Q: The target is a DUF2190 family protein from the TACK group.

Target sequence: MEVYIMADNSGFPECEIGDLISSLTDSTVLNLEAEADITKGWPVYLSSDLKVSPCTGNENAIGIALQSVSAGQPCPVCVRGAVKVEAAGAITRGAAVQASANGKVAQLSDQAVDEGGTSTYTIYYARKLGIALCSASADGDQILILVGK

Starting binder sequence: ESLIERMERLIKEKLGMSPKVSEEGDDGLNIQIGEYSAESHRRFAEILRRAQADPERFVELLREEQ

Structure prediction before any mutation:
């Protein structure tokens, strides 16, 4: 019998979800107006010209919100850089990741390998938020991703 | 030669598979693979995994495949 305890695999246990880990020289942060309340650490997408909303599923996220803001306020969004995030399930180190529900990040879906038959694979390149710098074993794990389209 | 044409050509040439590549909505590409060996399928899946959902990286990895 094993009891799973949510893991922090980011290597930065003192940091919180939504913290920018990469140096400012190696990061790109844009201040974009929020069209809805945004929670720090959530993926965001362009919901209208130059404005962002929090992802509620697998929207084409452009980055991660670095601070919580109210609708109508500018939100600092990391569009390139390393950010601590919460995983929505298992994620393999090095895999592409996408936005998921509840402000989490999920592995971009791999198609099942079909032995000796016809298989269909889809590459949702527009949904790629970045890549996982470490693995997640389960929903709720904290990891580091490299944001960048 | 378009990205889709390059993908179809390289998958056939390097892996011996019968691909059909098309756009999937506004945000993706769909790759339908016909009959093939389990070994060819595993090689395809590994290259796809290494491509990190980037079609141009996928093409580059295919080009390098032997």
């Amino acid at each position: 019998m094993e009891v799973y305890i949510m893991a922090d695999n980011s290597g930065f246990p003192e940091c919180e979800i939504g913290d920018l880990i990469s140096s400012l020289t190696d990061s790109t942060v844009l201040n974009l107006e929020a069209e809805a309340d945004i929670t720090k650490g959530w993926p965001v997408y362009l919901s209208s010209d130059l404005k962002v909303s929090p992802c509620t599923g697998n929207e084409n996220a452009i980055g991660i919100a670095l601070q919580s803001v109210s609708a109508g306020q500018p939100c600092p969004v990391c569009v390139r850089g390393a950010v601590k995030v919460e995983a929505a399930g298992a994620i393999t180190r090095g895999a592409a990741v996408q936005a998921s529900a509840n402000g989490k990040v999920a592995q971009l879906s791999d198609q099942a390998v079909d032995e000796g038959g016809t298989s269909t694979y889809t590459i949702y390149y527009a949904r790629k938020l970045g890549i996982a710098l470490c693995s997640a074993s389960a929903d709720g794990d904290q990891i580091l991703i490299l944001v960048g389209k | 030669e378009s990205l889709i044409e390059r993908m179809e050509r390289l998958i056939k040439e390097k892996l011996g598979m019968s691909p059909k590549v098309s756009e999937e909505g506004d945000d993706g590409l769909n790759i339908q693979i016909g009959e093939y060996s389990a070994e060819s399928h595993r090689r395809f899946a590994e290259i796809l995994r290494r491509a990190q959902a980037d079609p141009e990286r996928f093409v580059e990895l295919l080009r390098e495949e032997q």

A: All the structures and binding outcomes discussed here are computed predictions, and none comes from an experiment.

Q: What does H41->K, in the binder's second helix, do?

A: It leaves predicted binding about the same, so the starting design remains the baseline. The histidine rests against target V113, D114 and Y121 and hydrogen bonds to Y121. Lysine instead forms a salt bridge with D114 and a hydrogen bond to target S119. The new polar contacts seem to roughly repay the lost ones.

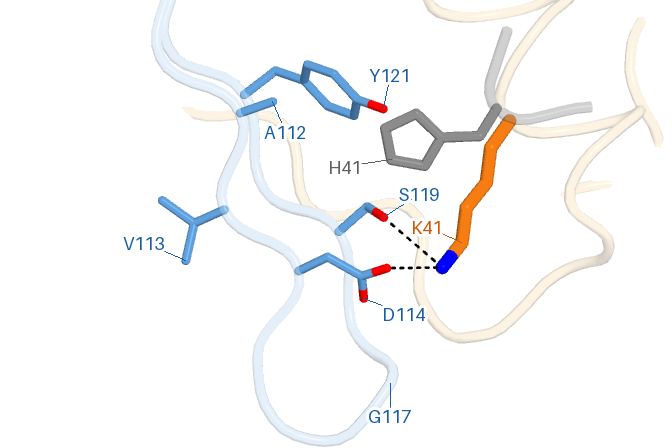
H41->K is shown near target V113, D114, S119 and Y121, with the old side chain in gray, the new one in orange and target residues in blue. Throughout, dashed lines are the polar contacts of just the one model drawn; a bond that most other predictions lack is treated as absent in the text.

Q: How does L29->K, in the binder's second strand, fare?

A: It underperforms the baseline by a wide margin in silico. Leucine pairs its backbone with target I123 and lays its side chain against target Y125. With lysine, the model finds no reliable placement for the binder. A charge is probably costly where a nonpolar side chain covers an aromatic ring.

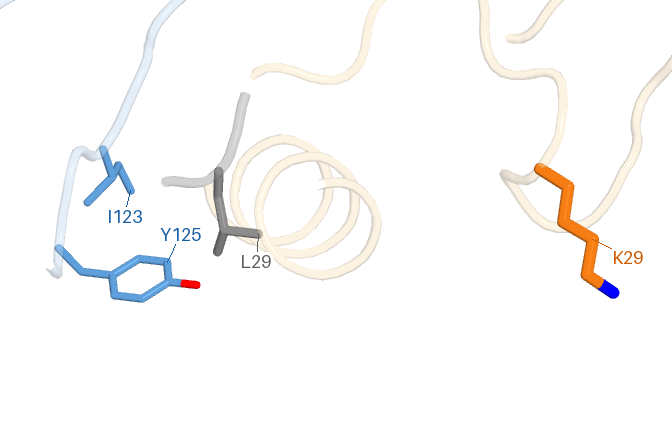
L29->K is overlaid on the baseline pose beside target I123 and Y125.

Q: What about F44->E in the binder's second helix?

A: This design is far less likely to bind, by the model. Phenylalanine sits against target Y121, whereas the glutamate design has no trustworthy bound arrangement. Replacing a large hydrophobic ring with an acid plausibly spoils that contact, and it may also unsettle the binder's own core.

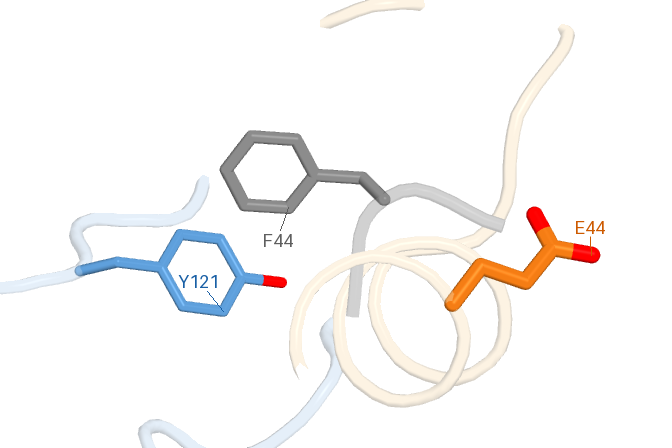
F44->E is superimposed on the baseline pose next to target Y121.

Q: And M7->F, in the binder's first helix?

A: The result is a poorer predicted binder. Methionine only grazes target I123, while phenylalanine reaches target Y125. Elsewhere, binder Y36 loses its packing against target G117. These contacts do not clearly explain the decline, though a rigid ring may fit this space less well than flexible methionine.

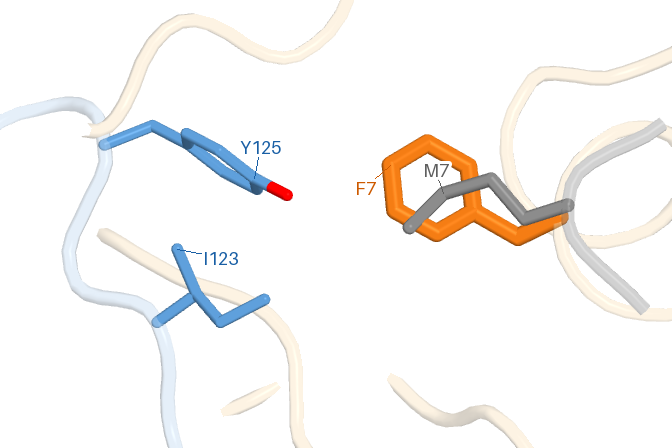
M7->F appears with target I123 and Y125.

Q: What happens with E24->Q in the binder's first strand?

A: It performs on a par with the baseline in silico and is not kept. Glutamate lies against target T122 and Y124, and glutamine retains only the T122 contact. Neither the negative charge nor the packing with Y124 appears essential at this position.

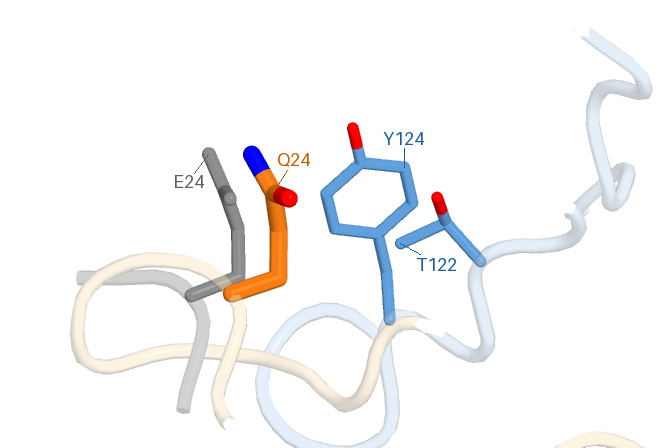
E24->Q is drawn alongside target T122 and Y124.

Q: What comes of combining I31->Y in the binder's second strand with Q52->M in the loop after its second helix?

A: Together they make a much poorer predicted binder. In the baseline, I31 pairs its backbone with target Y121 and contacts target I123, while Q52 hydrogen bonds to the backbone of target G94 and, through its own backbone, to target K128. The new design cannot be placed with confidence. Tyrosine may be too bulky, and methionine lacks glutamine's hydrogen-bonding amide, but their effects cannot be separated.

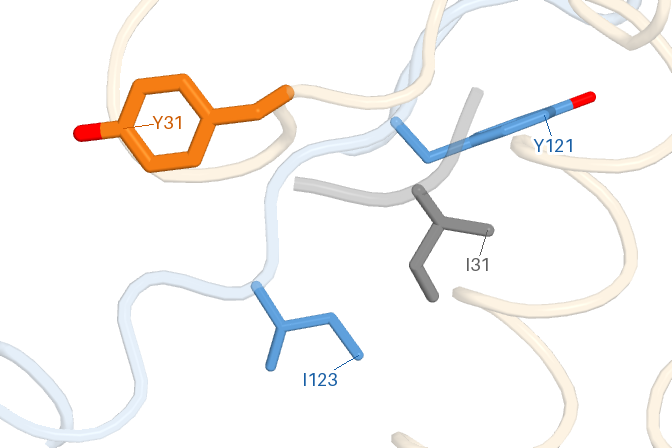
I31->Y is laid over the baseline pose with target Y121 and I123.

Q: How does the binder respond to P55->A in its third helix?

A: By the model, it becomes much less likely to bind. Proline nestles against target Y125, and with alanine no dependable complex emerges. Proline rings often sit well on aromatic faces and also restrict the backbone, so the loss could reflect packing, local shape or both.

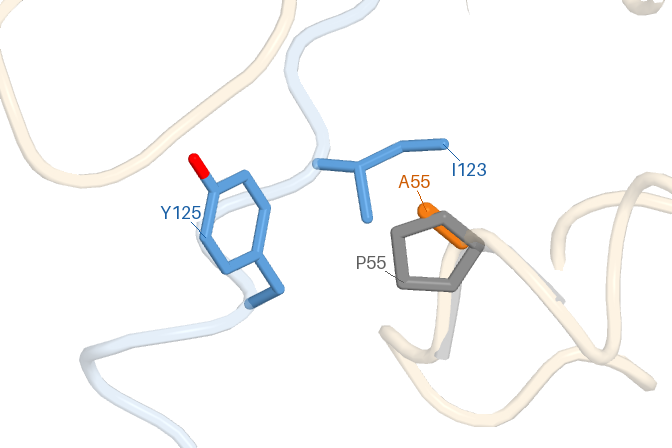
P55->A is shown beside target I123 and Y125.

Q: What about the neighboring binder loop position, with D54->M?

A: That design underperforms in silico. Aspartate makes only glancing contact with target I123 and K128. Methionine settles against K128, while binder E24 loses its packing with target Y124 and binder Y36 with target G117. Similar losses are tolerated in other designs, so the cause may be local: aspartate just before a helix often stabilizes its first turn, and its charge could suit the nearby lysine.

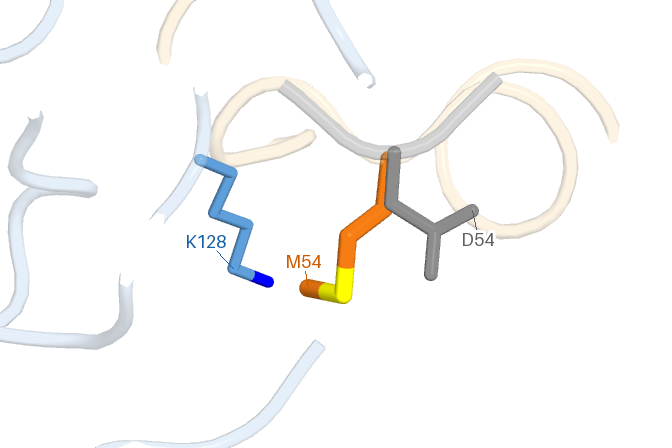
D54->M is pictured next to target K128.

Q: What does E24->D do in the binder's first strand?

A: The design is about as likely to bind as the baseline, by the model, so glutamate stays. The shorter aspartate trades packing against target T122 and Y124 for a hydrogen bond to Y124. Among other shifts, binder N30 and Q32 come to rest on target T120. With glutamine also tolerated, position 24 seems to accept several polar side chains.

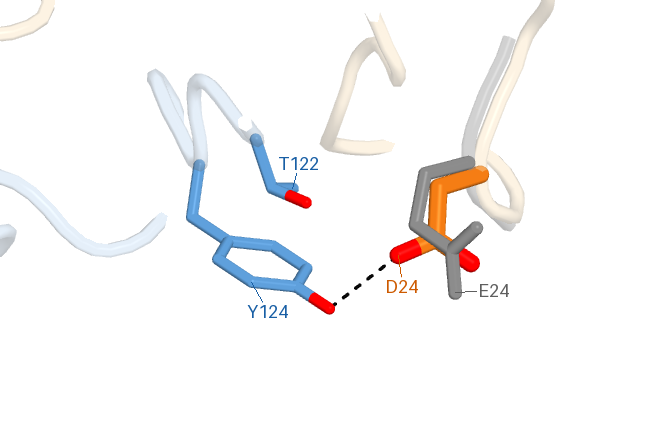
E24->D appears with target T122 and Y124.

Q: And G34->S, in the binder's second strand?

A: It outperforms the starting design in silico and becomes the baseline. Glycine only brushes target G117 and T118. Serine makes a fuller contact with T118, and neighboring binder I33 gains packing against target S119. A small side chain apparently fills spare room and helps seat this end of the strand.

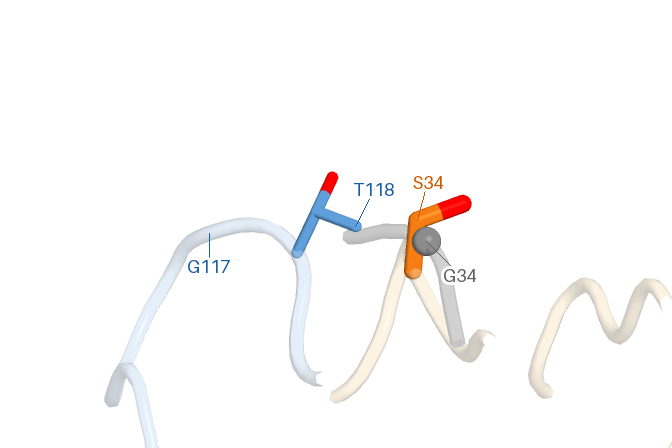
G34->S is drawn with target G117 and T118.

Q: How do D27->V and I31->N, both in the binder's second strand, fare together?

A: They underperform severely in silico. Binder D27 forms backbone hydrogen bonds with target Y125 and A126, touches Y124 and makes a salt bridge with R127, while binder I31 covers target I123. After the substitutions, the model settles on no convincing complex. Valine cannot form the salt bridge, and asparagine puts a polar group at a hydrophobic contact. Either or both could be responsible.

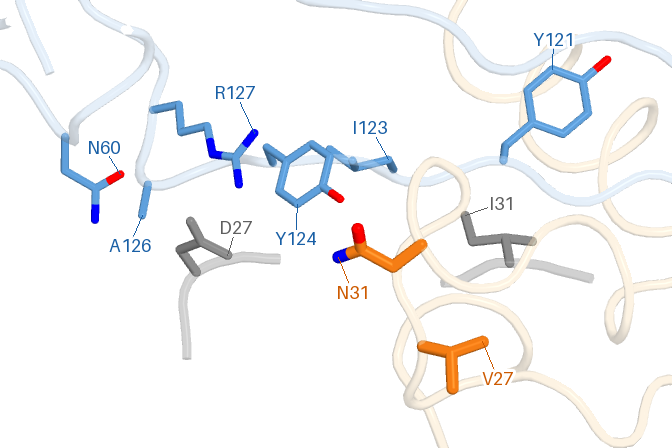
D27->V and I31->N are overlaid on the baseline pose near target Y121, I123, Y124, A126 and R127.

Q: What is the effect of G28->A in the same strand?

A: Predicted binding is essentially unchanged, and the substitution is not carried forward. Glycine skims target I123, Y124 and Y125, whereas alanine's methyl group presses against Y124. Binder D26 gains a backbone hydrogen bond to target Y125, but binder D27 loses its salt bridge with target R127 and binder E24 loses its packing. The gains and losses seem to cancel.

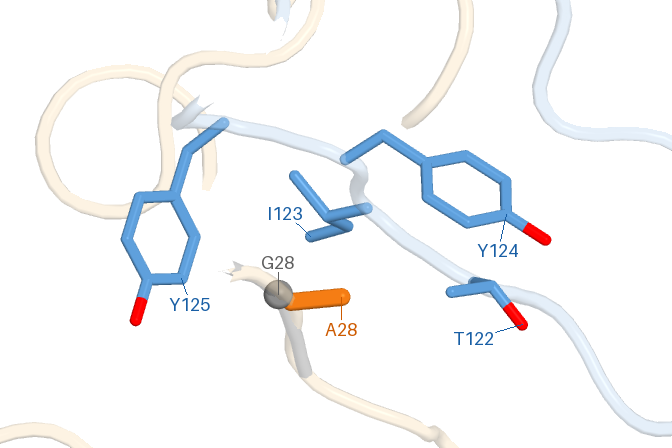
G28->A is shown among target T122, I123, Y124 and Y125.

Q: What about N30->R in the binder's second strand, together with Q52->N in the loop after its second helix?

A: This pair gives a better predicted binder, and both join G34->S in the baseline. At position 30, a hydrogen bond to target T122 gives way to arginine lying against target T120. At position 52, asparagine keeps the hydrogen bonds to target G94 and K128 and loses contact with I131, but it adds a bond to the backbone of A96 and fits against A95 and A96. The shorter amide may match this stretch of target backbone more closely, although neither substitution can be credited alone.

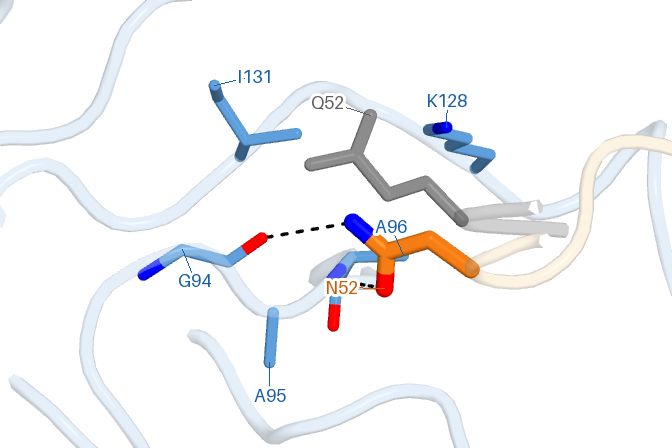
Q52->N is pictured with target G94, A95, A96, K128 and I131.

Q: How does Q32->D, in the binder's second strand, compare?

A: It is less likely to bind than the baseline, by the model. Glutamine has only faint contact with target T118, S119 and T120. Aspartate gains a hydrogen bond to T120, but binder I33 loses its packing with S119, and binder Y36 loses both its packing and its hydrogen bond with T118. The new bond may come at the expense of the neighbors' fit.

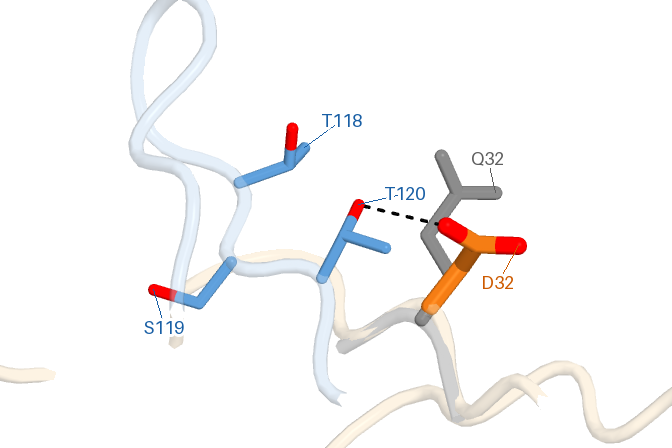
Q32->D appears beside target T118, S119 and T120.

Q: What happens with D27->R in that strand plus Y36->K in the binder loop that follows it?

A: The design is a far poorer predicted binder. Arginine still touches target Y125 and A126 and keeps the backbone pairing with A126, but the backbone bond to Y125, the Y124 contact and the R127 salt bridge disappear. Binder Y36 hydrogen bonds to target D114, T118 and S119 and lies across G117 to S119, whereas lysine there makes no lasting contact. Repulsion from R127 and loss of the tyrosine are both plausible causes, and this design does not distinguish them.

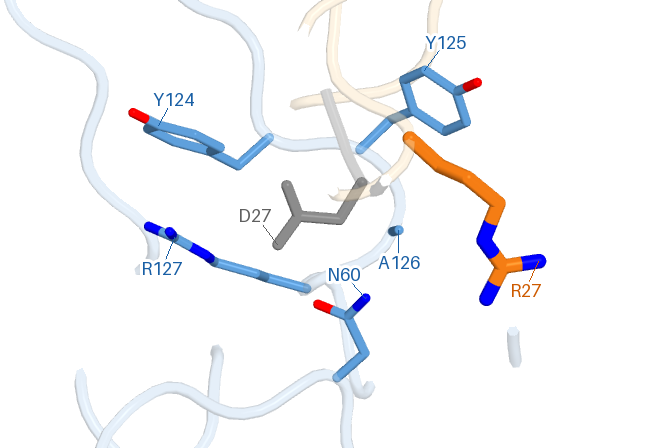
D27->R is drawn with target N60, Y124, Y125, A126 and R127.

Q: What does H41->K do in the second helix of the current baseline?

A: Here it outperforms the baseline in silico and is carried forward. Lysine again forms a salt bridge with target D114 and a hydrogen bond to target S119, while binder Y36 loses its bond to the backbone of target T118. The histidine being replaced now only hydrogen bonds to target S119 and Y121, without the packing it has in the starting design. There may therefore be less to give up, which would explain why a substitution that is neutral in one background helps in another.

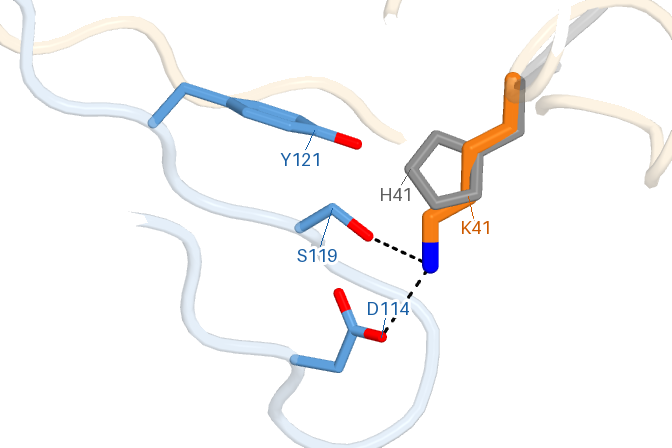
H41->K is shown with target D114, S119 and Y121.

Q: And I33->V, in the binder's second strand?

A: It is a comparable predicted binder, so isoleucine stays. Valine preserves the backbone pairing and side-chain contact with target S119 but no longer reaches target Y121. Both residues are branched, nonpolar and well suited to strands, which seems to matter more here than the extra reach.

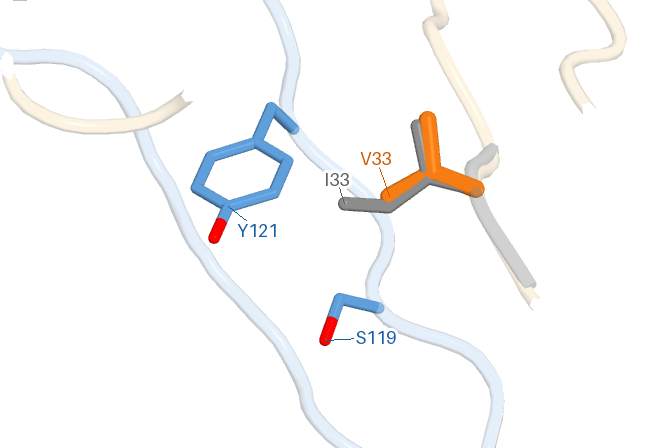
I33->V appears next to target S119 and Y121.

Q: What results from I31->N in the binder's second strand with L48->R in its second helix?

A: Binding becomes far less likely, by the model. Both original side chains meet target I123, and L48 also touches target D110 and Y121. The altered binder has no reliable position on the target. Arginine could in principle pair with D110, but polar and charged groups probably suit this largely hydrophobic patch badly. Each substitution's share of the loss is unknown.

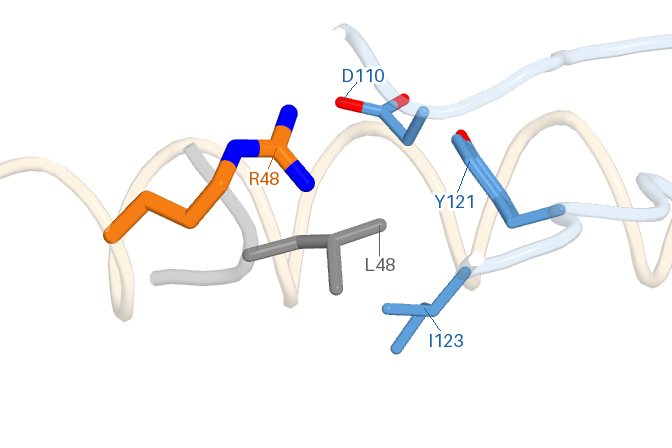
L48->R is superimposed on the baseline pose near target D110, Y121 and I123.

Q: Which design is best overall?

A: It is the one carrying G34->S, N30->R, Q52->N and H41->K. It is a far better predicted binder than the starting design, and its interface is modelled with confidence.

Final sequence: ESLIERMERLIKEKLGMSPKVSEEGDDGLRIQISEYSAESKRRFAEILRRANADPERFVELLREEQ

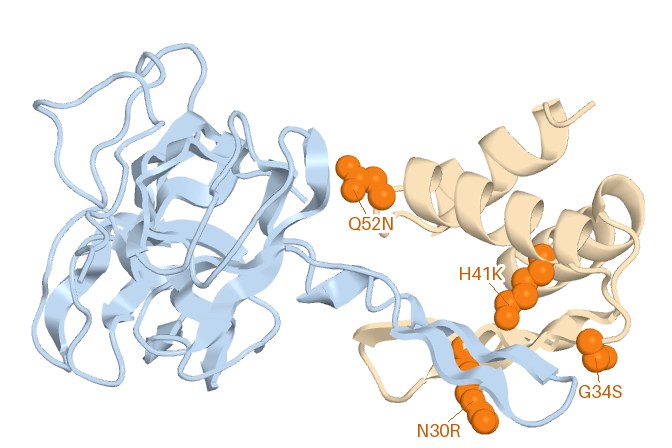
The whole final complex is shown with the target in pale blue, the binder in pale orange and the side chains that differ from the start as orange spheres.

Q: What does this target want from a binder?

A: The predictions favor a binder strand that pairs with the target's backbone from S119 to A126, through binder D27, L29, I31 and I33. Beside that pairing, they favor nonpolar side chains over the target's hydrophobic residues: binder F44 and L48 on target Y121, binder I31 and L48 on target I123, and binder L29 and P55 on target Y125. Single substitutions support the importance of L29, F44 and P55, while the evidence for I31 and L48 comes only from paired changes.

Around that core, the favored binder residues are mostly polar: a small serine at 34, lysine at 41 facing target D114, tyrosine at 36 by target S119, and aspartate at 27 facing target R127. Asparagine at 52, bonding to the backbone of target G94 and A96, is favored in combination with arginine at 30. Binder positions 24, 28 and 33 tolerate the conservative substitutions tried.

The predictions argue against lysine at binder position 29, an acid at 32 or 44, alanine in place of P55, and combinations that replace I31 or remove both D27 and Y36. They also disfavor phenylalanine at 7 and methionine at 54, even though each adds a contact. A new contact seems to help only when it suits the fit of the surrounding residues.